User: The target is UPF0102 protein mma_0204 from Janthinobacterium sp.

Target sequence: MRLPAFLRPRTAKQLAGQAGEDQALIYLQQQGLQLLERNFRCKGGEIDLLMQDGKALVFVEVRMRSEKKFGGAAASIGTAKQKRLIIAAQIYLQRYSMPPPCRFDVIAFDDKEMTWLKNAIEA

Starting nanobody, numbered sequentially: QLQLVESGGGLVQAGGSMRLSCAASGSFNALNMGWHRQAPGKQRELVAAIVIGFPYPDDSVKGRFTISRDNTKNTVYLQMNSLKVEDTAVYYCARGSAGGSLGPDYWGQGTQVTVSS

Backbone model:
């Protein structure tokens, strides 16, 4: 029987990823966003950080490295990862009869530099 | 700049149907699109929204109004069935803000819908 992921000992890679999410959360809170939920999981998807920015609901993906940071504007995440993020957001929104405005943000860490890419994913 | 242009309004008898269109010119982000209406002397109210590809009609029009998007034409629609005199209003297409500001950041000019008994 396989234990759920939250019961297994974390690897060094998982601990480094969690530290990055913690940094992203602290930064976003300093920018005035409020945390709603961490690590939302559902069938087919997950969301690293769910935040509130005024009246807007913000789905945040935290990335430890990006191969596509050149060119300035929002770096693309992989198509499969993007689909899973969108699926999770759609499932989360089922709790509303009329949800607030939403966006997808990316926090990218590259050589310990953090970049906040607002509204980085379009549907 | 983004411009939203509504069309399809007019006069219709109660019980009838009408479809409104909202065409976008310029860059178009459809994550947070909606239809609002404003009856004379009343505040503008949200009627239906598309959020991340799913429709969310307001309870007052649920089952009668359907919001949809044409993925190829930069156009959002509001199909209105079983219209009532109380649906008489100016209908506005709007884009919801994704940057944390209050309310929509772009509005159309509006199209009049008048429902006669």
């Amino acid at each position: 029987m396989r234990l759920p992921a939250f019961l297994r000992p974390r690897t060094a890679k998982q601990l480094a990823g969690q530290a990055g999410e913690d940094q992203a959360l602290i930064y976003l809170q300093q920018q005035g966003l409020q945390l709603l939920e961490r690590n939302f999981r559902c069938k087919g998807g997950e969301i690293d950080l769910l935040m509130q920015d005024g009246k807007a609901l913000v789905f945040v993906e935290v990335r430890m490295r990006s191969e596509k940071k050149f060119g300035g504007a929002a770096a693309s995440i992989g198509t499969a990862k993007q689909k899973r993020l969108i699926i999770a957001a759609q499932i989360y929104l089922q709790r509303y009869s009329m949800p607030p405005p939403c966006r997808f943000d990316v926090i990218a860490f590259d050589d310990k530099e953090m970049t906040w890419l607002k509204n980085a994913i379009e549907a | 700049q983004l411009q939203l242009v509504e069309s399809g309004g007019g006069l219709v008898q109660a019980g009838g149907s009408m479809r409104l269109s909202c065409a976008a010119s310029g860059s178009f982000n459809a994550l947070n699109m909606g239809w609002h209406r404003q009856a004379p002397g009343k505040q503008r109210e949200l009627v239906a929204a598309i959020v991340i590809g799913f429709p969310y009609p307001d309870d007052s029009v649920k089952g009668r109004f359907t919001i949809s998007r044409d993925n190829t034409k930069n156009t959002v629609y509001l199909q209105m069935n079983s219209l009532k005199v109380e649906d008489t209003a100016v209908y506005y297409c709007a884009r919801g803000s994704a940057g944390g500001s209050l309310g929509p950041d772009y509005w159309g000019q509006g199209t009049q819908v008048t429902v006669s008994s």

Expert: Every structure and every gain, loss or lack of change described here is computed, not measured.

User: What do the binder mutations V51L in CDR2 and A98Y in CDR3 do?

Expert: They are predicted to weaken binding greatly. Binder V51 rests on target P99 and C102, while binder A98 touches target R103 and hydrogen-bonds to it through the backbone. The variant has no reliable placement. Either larger side chain may crowd its site.

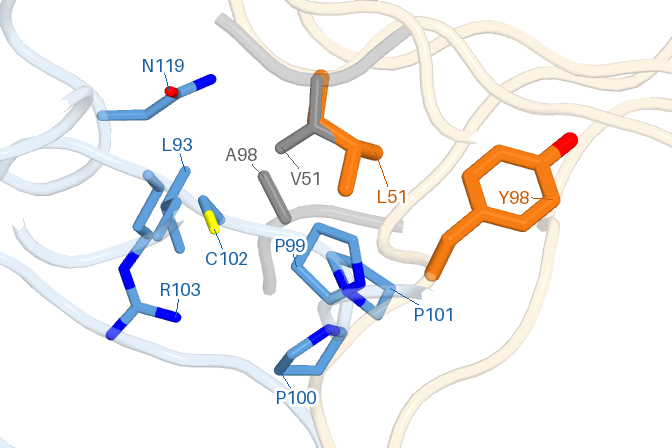
V51L and A98Y overlaid on the parent pose near target P99, C102 and R103, with old side chains gray, new ones orange and target residues blue. These views use one predicted model apiece and draw its polar contacts as dashes; a bond that most other predictions lack is treated as absent in the text.

User: What about N32V in CDR1 with I52V in CDR2?

Expert: Predicted affinity falls sharply. Binder N32 hydrogen-bonds to the backbone of target C102, and binder I52 nestles among target F59, Q90, L93, C102 and F104. The new pose is uncertain, but valine cannot reproduce asparagine's side-chain hydrogen bonding and fills less space than isoleucine.

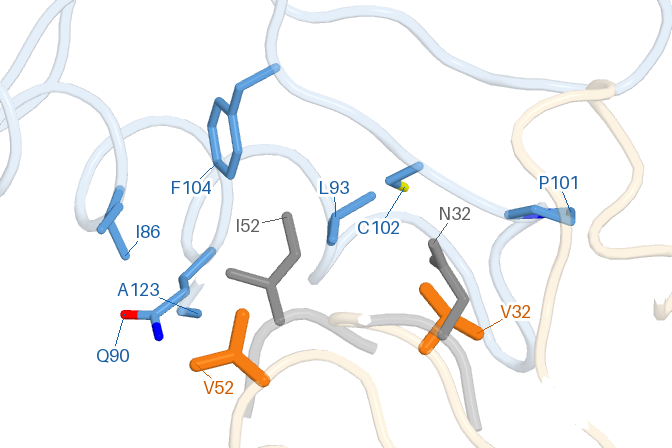
N32V and I52V overlaid on the parent pose near target L93, C102 and F104.

User: And Y56M alone, in CDR2?

Expert: This is expected to be a much weaker binder. Binder Y56 lies against M98 and P99 in a target loop, whereas methionine yields no dependable pose. Aromatic rings stack well on proline, which a flexible chain may struggle to imitate.

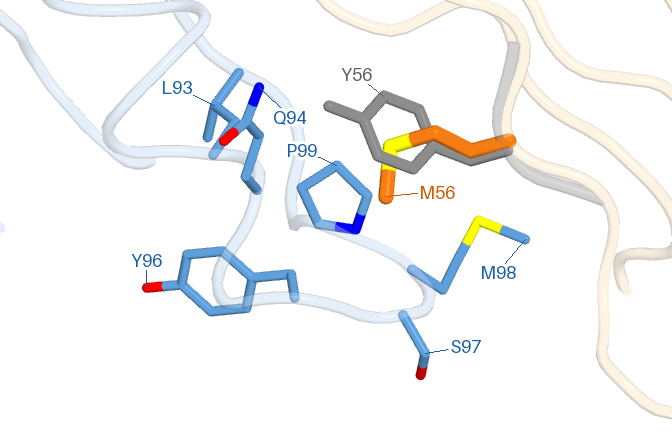
Y56M overlaid on the parent pose beside target M98 and P99.

User: How do N29I in CDR1 and G100R in CDR3 fare?

Expert: Predicted affinity decreases. Binder N29 only grazes target N119 and E122, and binder G100 skims target D53 to A56 and R103. The variant cannot be placed reliably, and such light contacts leave the cause unclear.

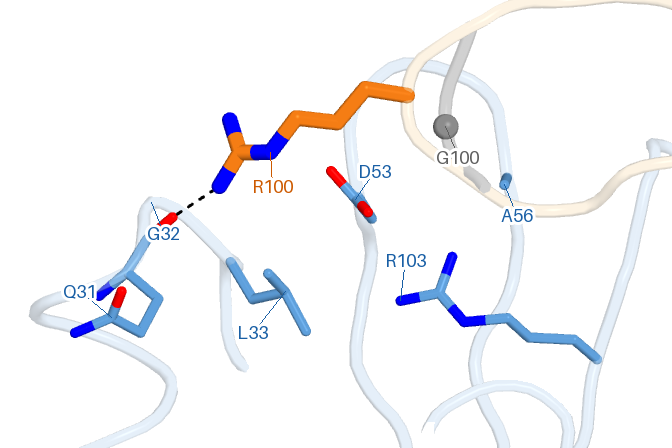
G100R near target D53, A56 and R103.

User: What if CDR2 takes F54L and Y56I?

Expert: Predicted affinity is far lower. Binder F54 normally meets target Q90, and binder Y56 meets target M98 and P99, but the variant's contacts are uncertain. Losing the ring at 56 may matter, as with methionine, though this trial cannot separate the mutations.

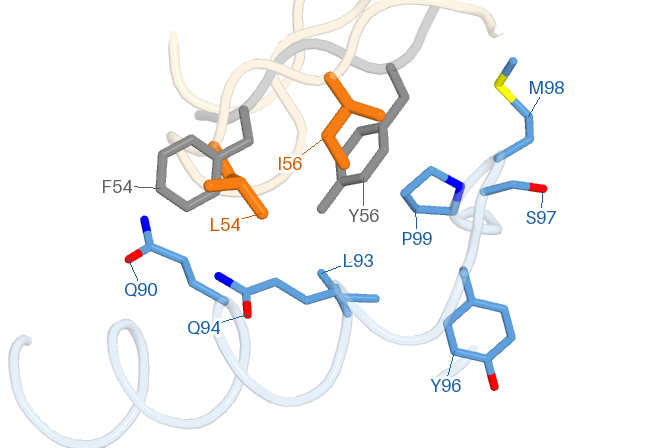
F54L and Y56I near target Q90, M98 and P99.

User: What does G99A in CDR3 do?

Expert: Predicted affinity is about the same, so the parent sequence stays. Glycine and alanine both just brush target D53 and R103, suggesting room for a methyl group but little use for it.

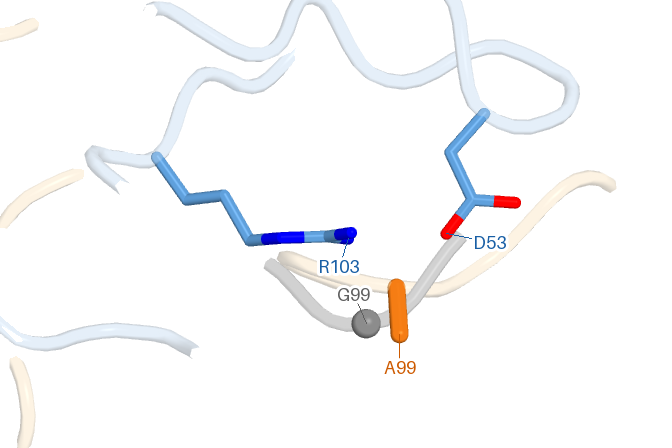
G99A beside target D53 and R103.

User: And A98T next door?

Expert: Predicted binding is essentially unchanged, and the mutation is not kept. Threonine retains the backbone hydrogen bond to target R103, which needs no particular side chain. Alanine's packing there is lost, apparently at little cost.

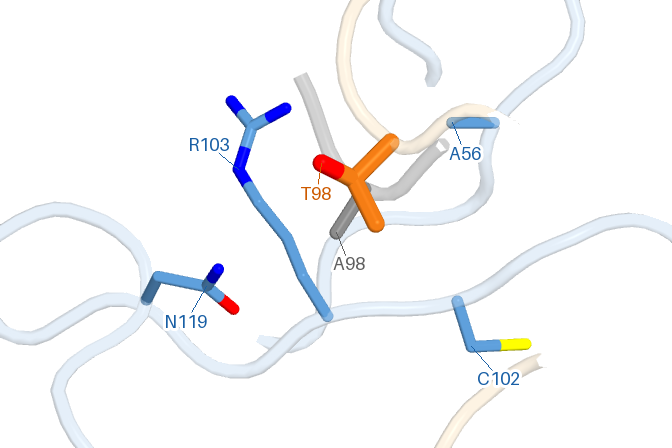
A98T near target R103 and N119.

User: What happens with Y56F and A98V together?

Expert: Predicted affinity rises, and both enter the parent sequence. Binder F56 keeps target M98 and P99 and also reaches L93. Binder V98 loses the hydrogen bond, only grazing target R103 and N119. A ring without the hydroxyl may suit the nonpolar patch better, but neither mutation can be credited alone.

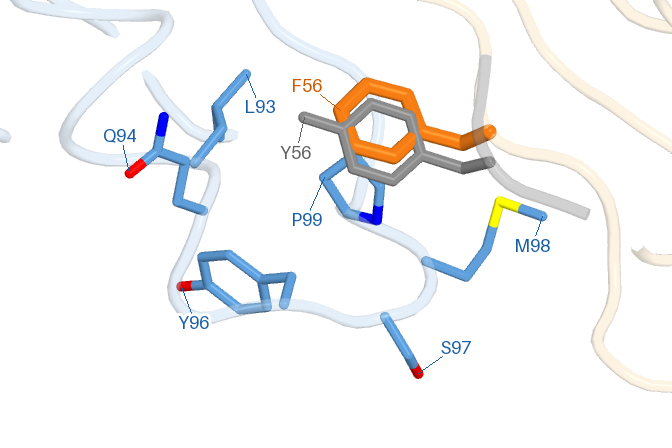
Y56F beside target L93, M98 and P99.

User: How about L31E in CDR1?

Expert: It is predicted to weaken binding severely. In the parent sequence, binder L31 leans on target E122, while the variant has no trustworthy pose. Glutamate would replace a hydrophobic contact with a probable repulsion between negative charges.

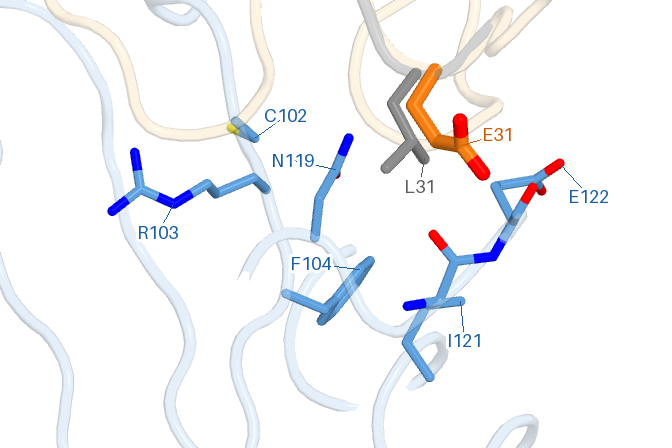
L31E overlaid on the parent pose near target F104, I121 and E122.

User: And G100F in CDR3?

Expert: Predicted affinity decreases steeply. Binder G100 lightly touches target D53 to A56 and R103, and phenylalanine leaves the pose unresolved. The loop may need glycine's small size or flexibility, which would also fit the trial containing G100R.

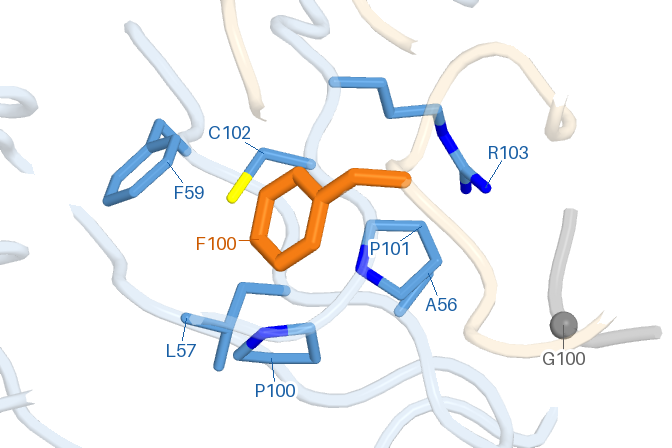
G100F overlaid on the parent pose near target A56, P101 and R103.

User: What does F54L do by itself?

Expert: It is predicted to strengthen binding greatly, and it joins the parent sequence. Binder F54 now scarcely reaches Q90 on the target helix, whereas leucine settles against it, and binder V98 gains packing on target R103. Leucine probably fits the helix surface better. This points to Y56I as the liability in the earlier pair, although the background differs.

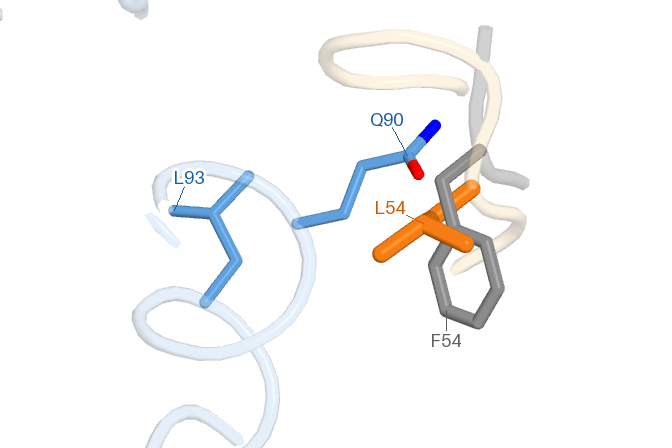
F54L beside target Q90 and L93.

User: What about A30S in CDR1?

Expert: Predicted affinity holds roughly level, so alanine stays. Neither residue makes lasting contact with the target, which probably explains the indifference.

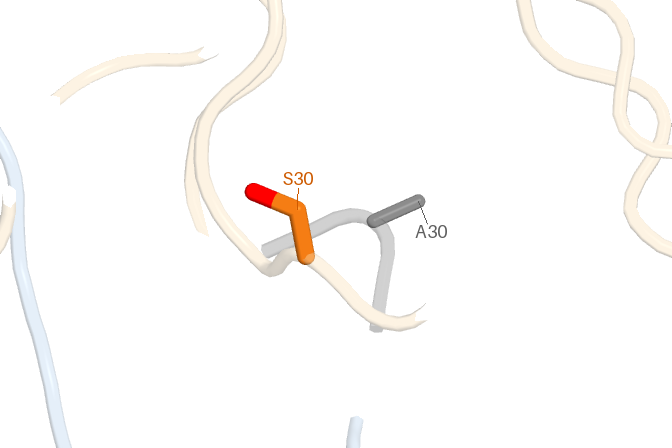
A30S, with no target residue close enough to draw.

User: How do F56R and G99L fare?

Expert: The variant is expected to be a far weaker binder. Binder F56 covers target M98 and P99, and binder G99 sits lightly by target D53 and R103. No clear pose emerges for the pair. A charge on the nonpolar patch or bulk in CDR3 could be responsible.

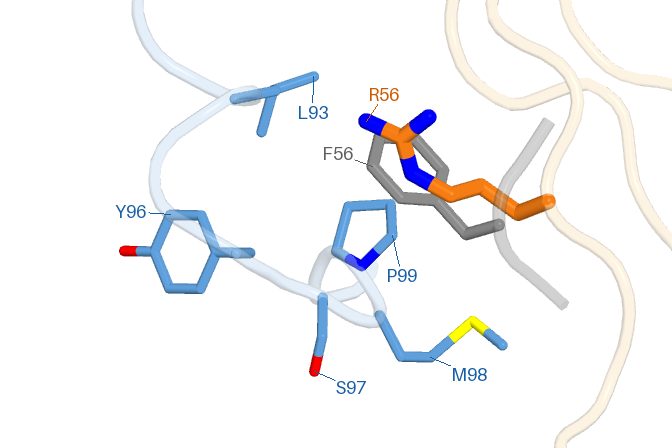
F56R near target L93, M98 and P99.

User: And I52T with F56W?

Expert: Predicted affinity is much lower. Binder I52 fills the hydrophobic site of target F59, L93, C102 and F104, and the variant's placement is doubtful. Threonine may be too small and polar there, or tryptophan too large beside target M98 and P99.

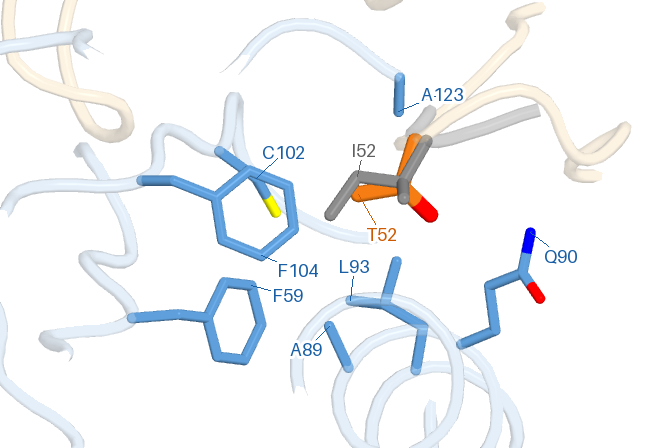
I52T overlaid on the parent pose near target F59, L93 and F104.

User: What comes of N29D with F56V?

Expert: Predicted affinity falls a long way. Binder N29 skirts target N119, I121 and E122, where aspartate could meet repulsion. Valine would lack the ring that covers target M98 and P99. Without a reliable pose, both explanations are tentative.

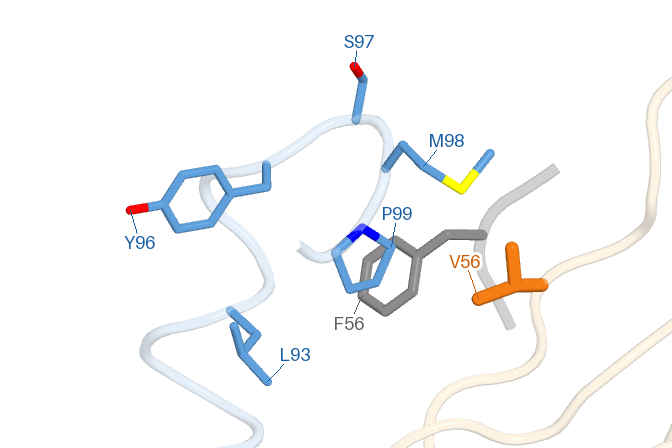
F56V beside target M98 and P99.

User: What about I52Y with G100E?

Expert: They are predicted to weaken binding substantially. Binder Y52 keeps the backbone hydrogen bond to target Q90 and still touches C102 and F104, but loses F59 and L93. Binder E100 forms a salt bridge with target K118, and the pose shifts. Although binder F56 gains target L93, binder L31 leaves target F104, and binder N32 loses target P101 and its hydrogen bond to C102. The new contacts apparently cannot repay the disruption of the core.

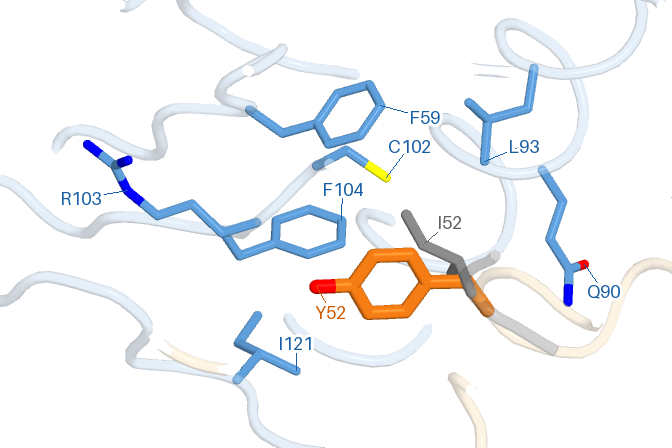
I52Y among target F59, Q90, L93, C102 and F104.

User: And L31I with V51L?

Expert: This is expected to be a much weaker binder. Binder L31 contacts target F104 and A123, and binder V51 contacts target L93, P99 and C102, but the variant cannot be positioned with confidence. Both mutations preserve hydrophobicity, so shape probably matters. V51L appears in two unfavorable pairs, though never alone.

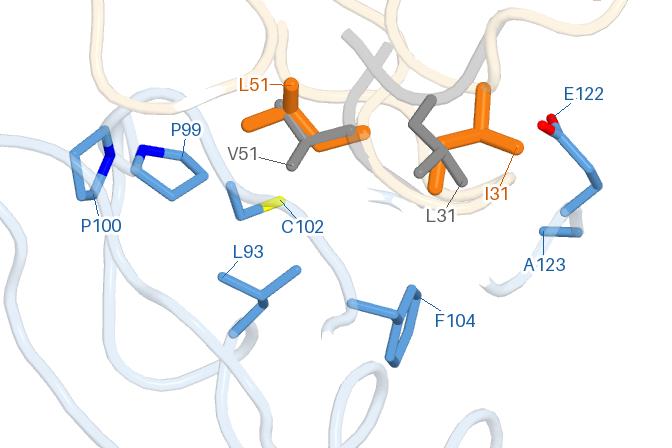
L31I and V51L overlaid on the parent pose near target P99, C102 and F104.

User: What do N29S and N32I do in CDR1?

Expert: Predicted affinity decreases sharply. Binder S29 stays peripheral, near target E122 and A123. Binder I32 touches target C102 but loses P101 and the hydrogen bond to the C102 backbone. Binder I52 trades packing on target F59 and C102 for Q90, and binder framework R69 loses its hydrogen bond to target A123. As with N32V, the missing amide is a plausible but unisolated cause.

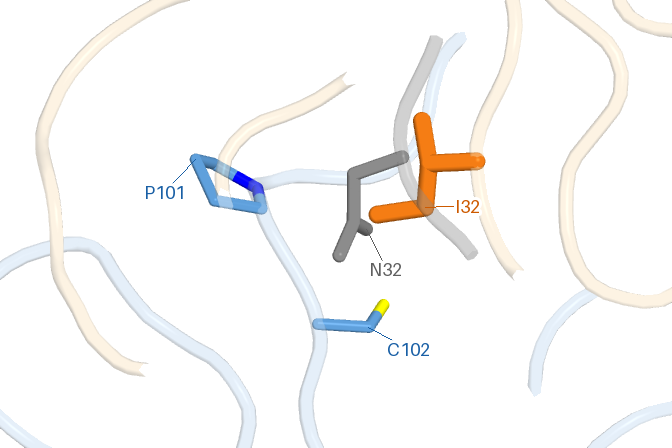
N32I beside target P101 and C102.

User: How about V98A with P104Y in CDR3?

Expert: Predicted affinity increases, and both are carried forward. Binder A98 only brushes target R103 and N119, giving up valine's packing and backbone hydrogen bond to R103. Neither proline nor tyrosine at binder 104 steadily touches the target, and binder R69 loses its bond to target A123. The contacts do not explain this gain.

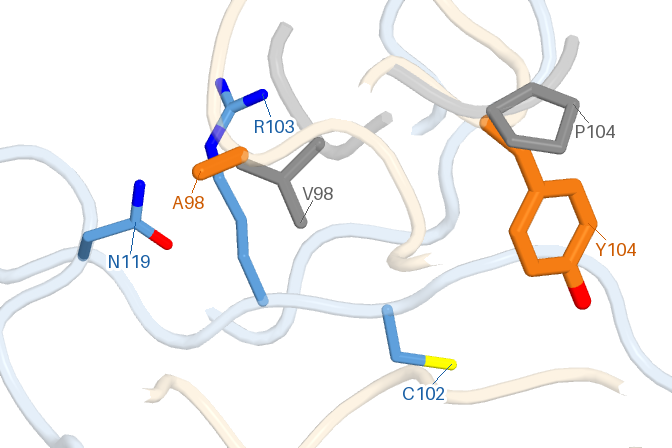
V98A and P104Y with target C102, R103 and N119.

User: Which design is best overall, and what does this target want?

Expert: The best carries F54L, Y56F and P104Y, with alanine back at 98. Its interface is confidently modelled, and its predicted affinity is far higher than the start's.

Final sequence: QLQLVESGGGLVQAGGSMRLSCAASGSFNALNMGWHRQAPGKQRELVAAIVIGLPFPDDSVKGRFTISRDNTKNTVYLQMNSLKVEDTAVYYCARGSAGGSLGYDYWGQGTQVTVSS

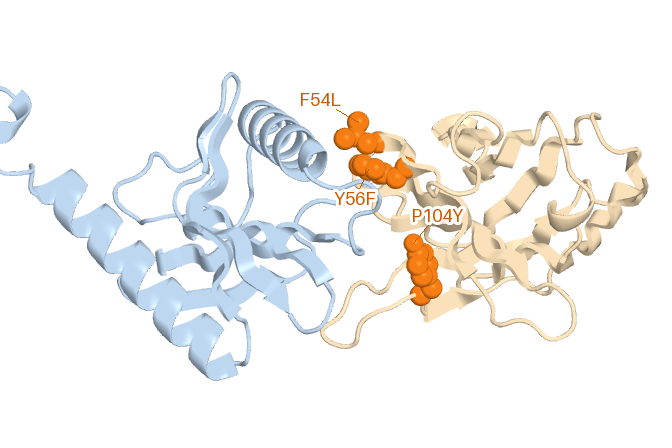
The final complex, with the target pale blue, the binder pale orange and side chains differing from the start as orange spheres.

The predictions favor a closely fitted, hydrophobic CDR2. Binder I52 sits among target F59, L93, C102 and F104, with binder V51 alongside. Leucine at binder 54 suits target Q90, and phenylalanine at binder 56 suits target M98 and P99, with binder framework L46 also touching M98. In CDR1, they favor L31 against target F104 and N32 hydrogen-bonded to the backbone of target C102. In CDR3, L102 rests on target K55, while small residues are tolerated at binder 98 and 99.

The predictions argue against glutamate at binder 31, bulk at 100 and losing the ring at 56. Less certainly, because the evidence comes from paired mutations, they also discourage enlarging binder V51, resizing I52 or replacing N32 with a nonpolar side chain.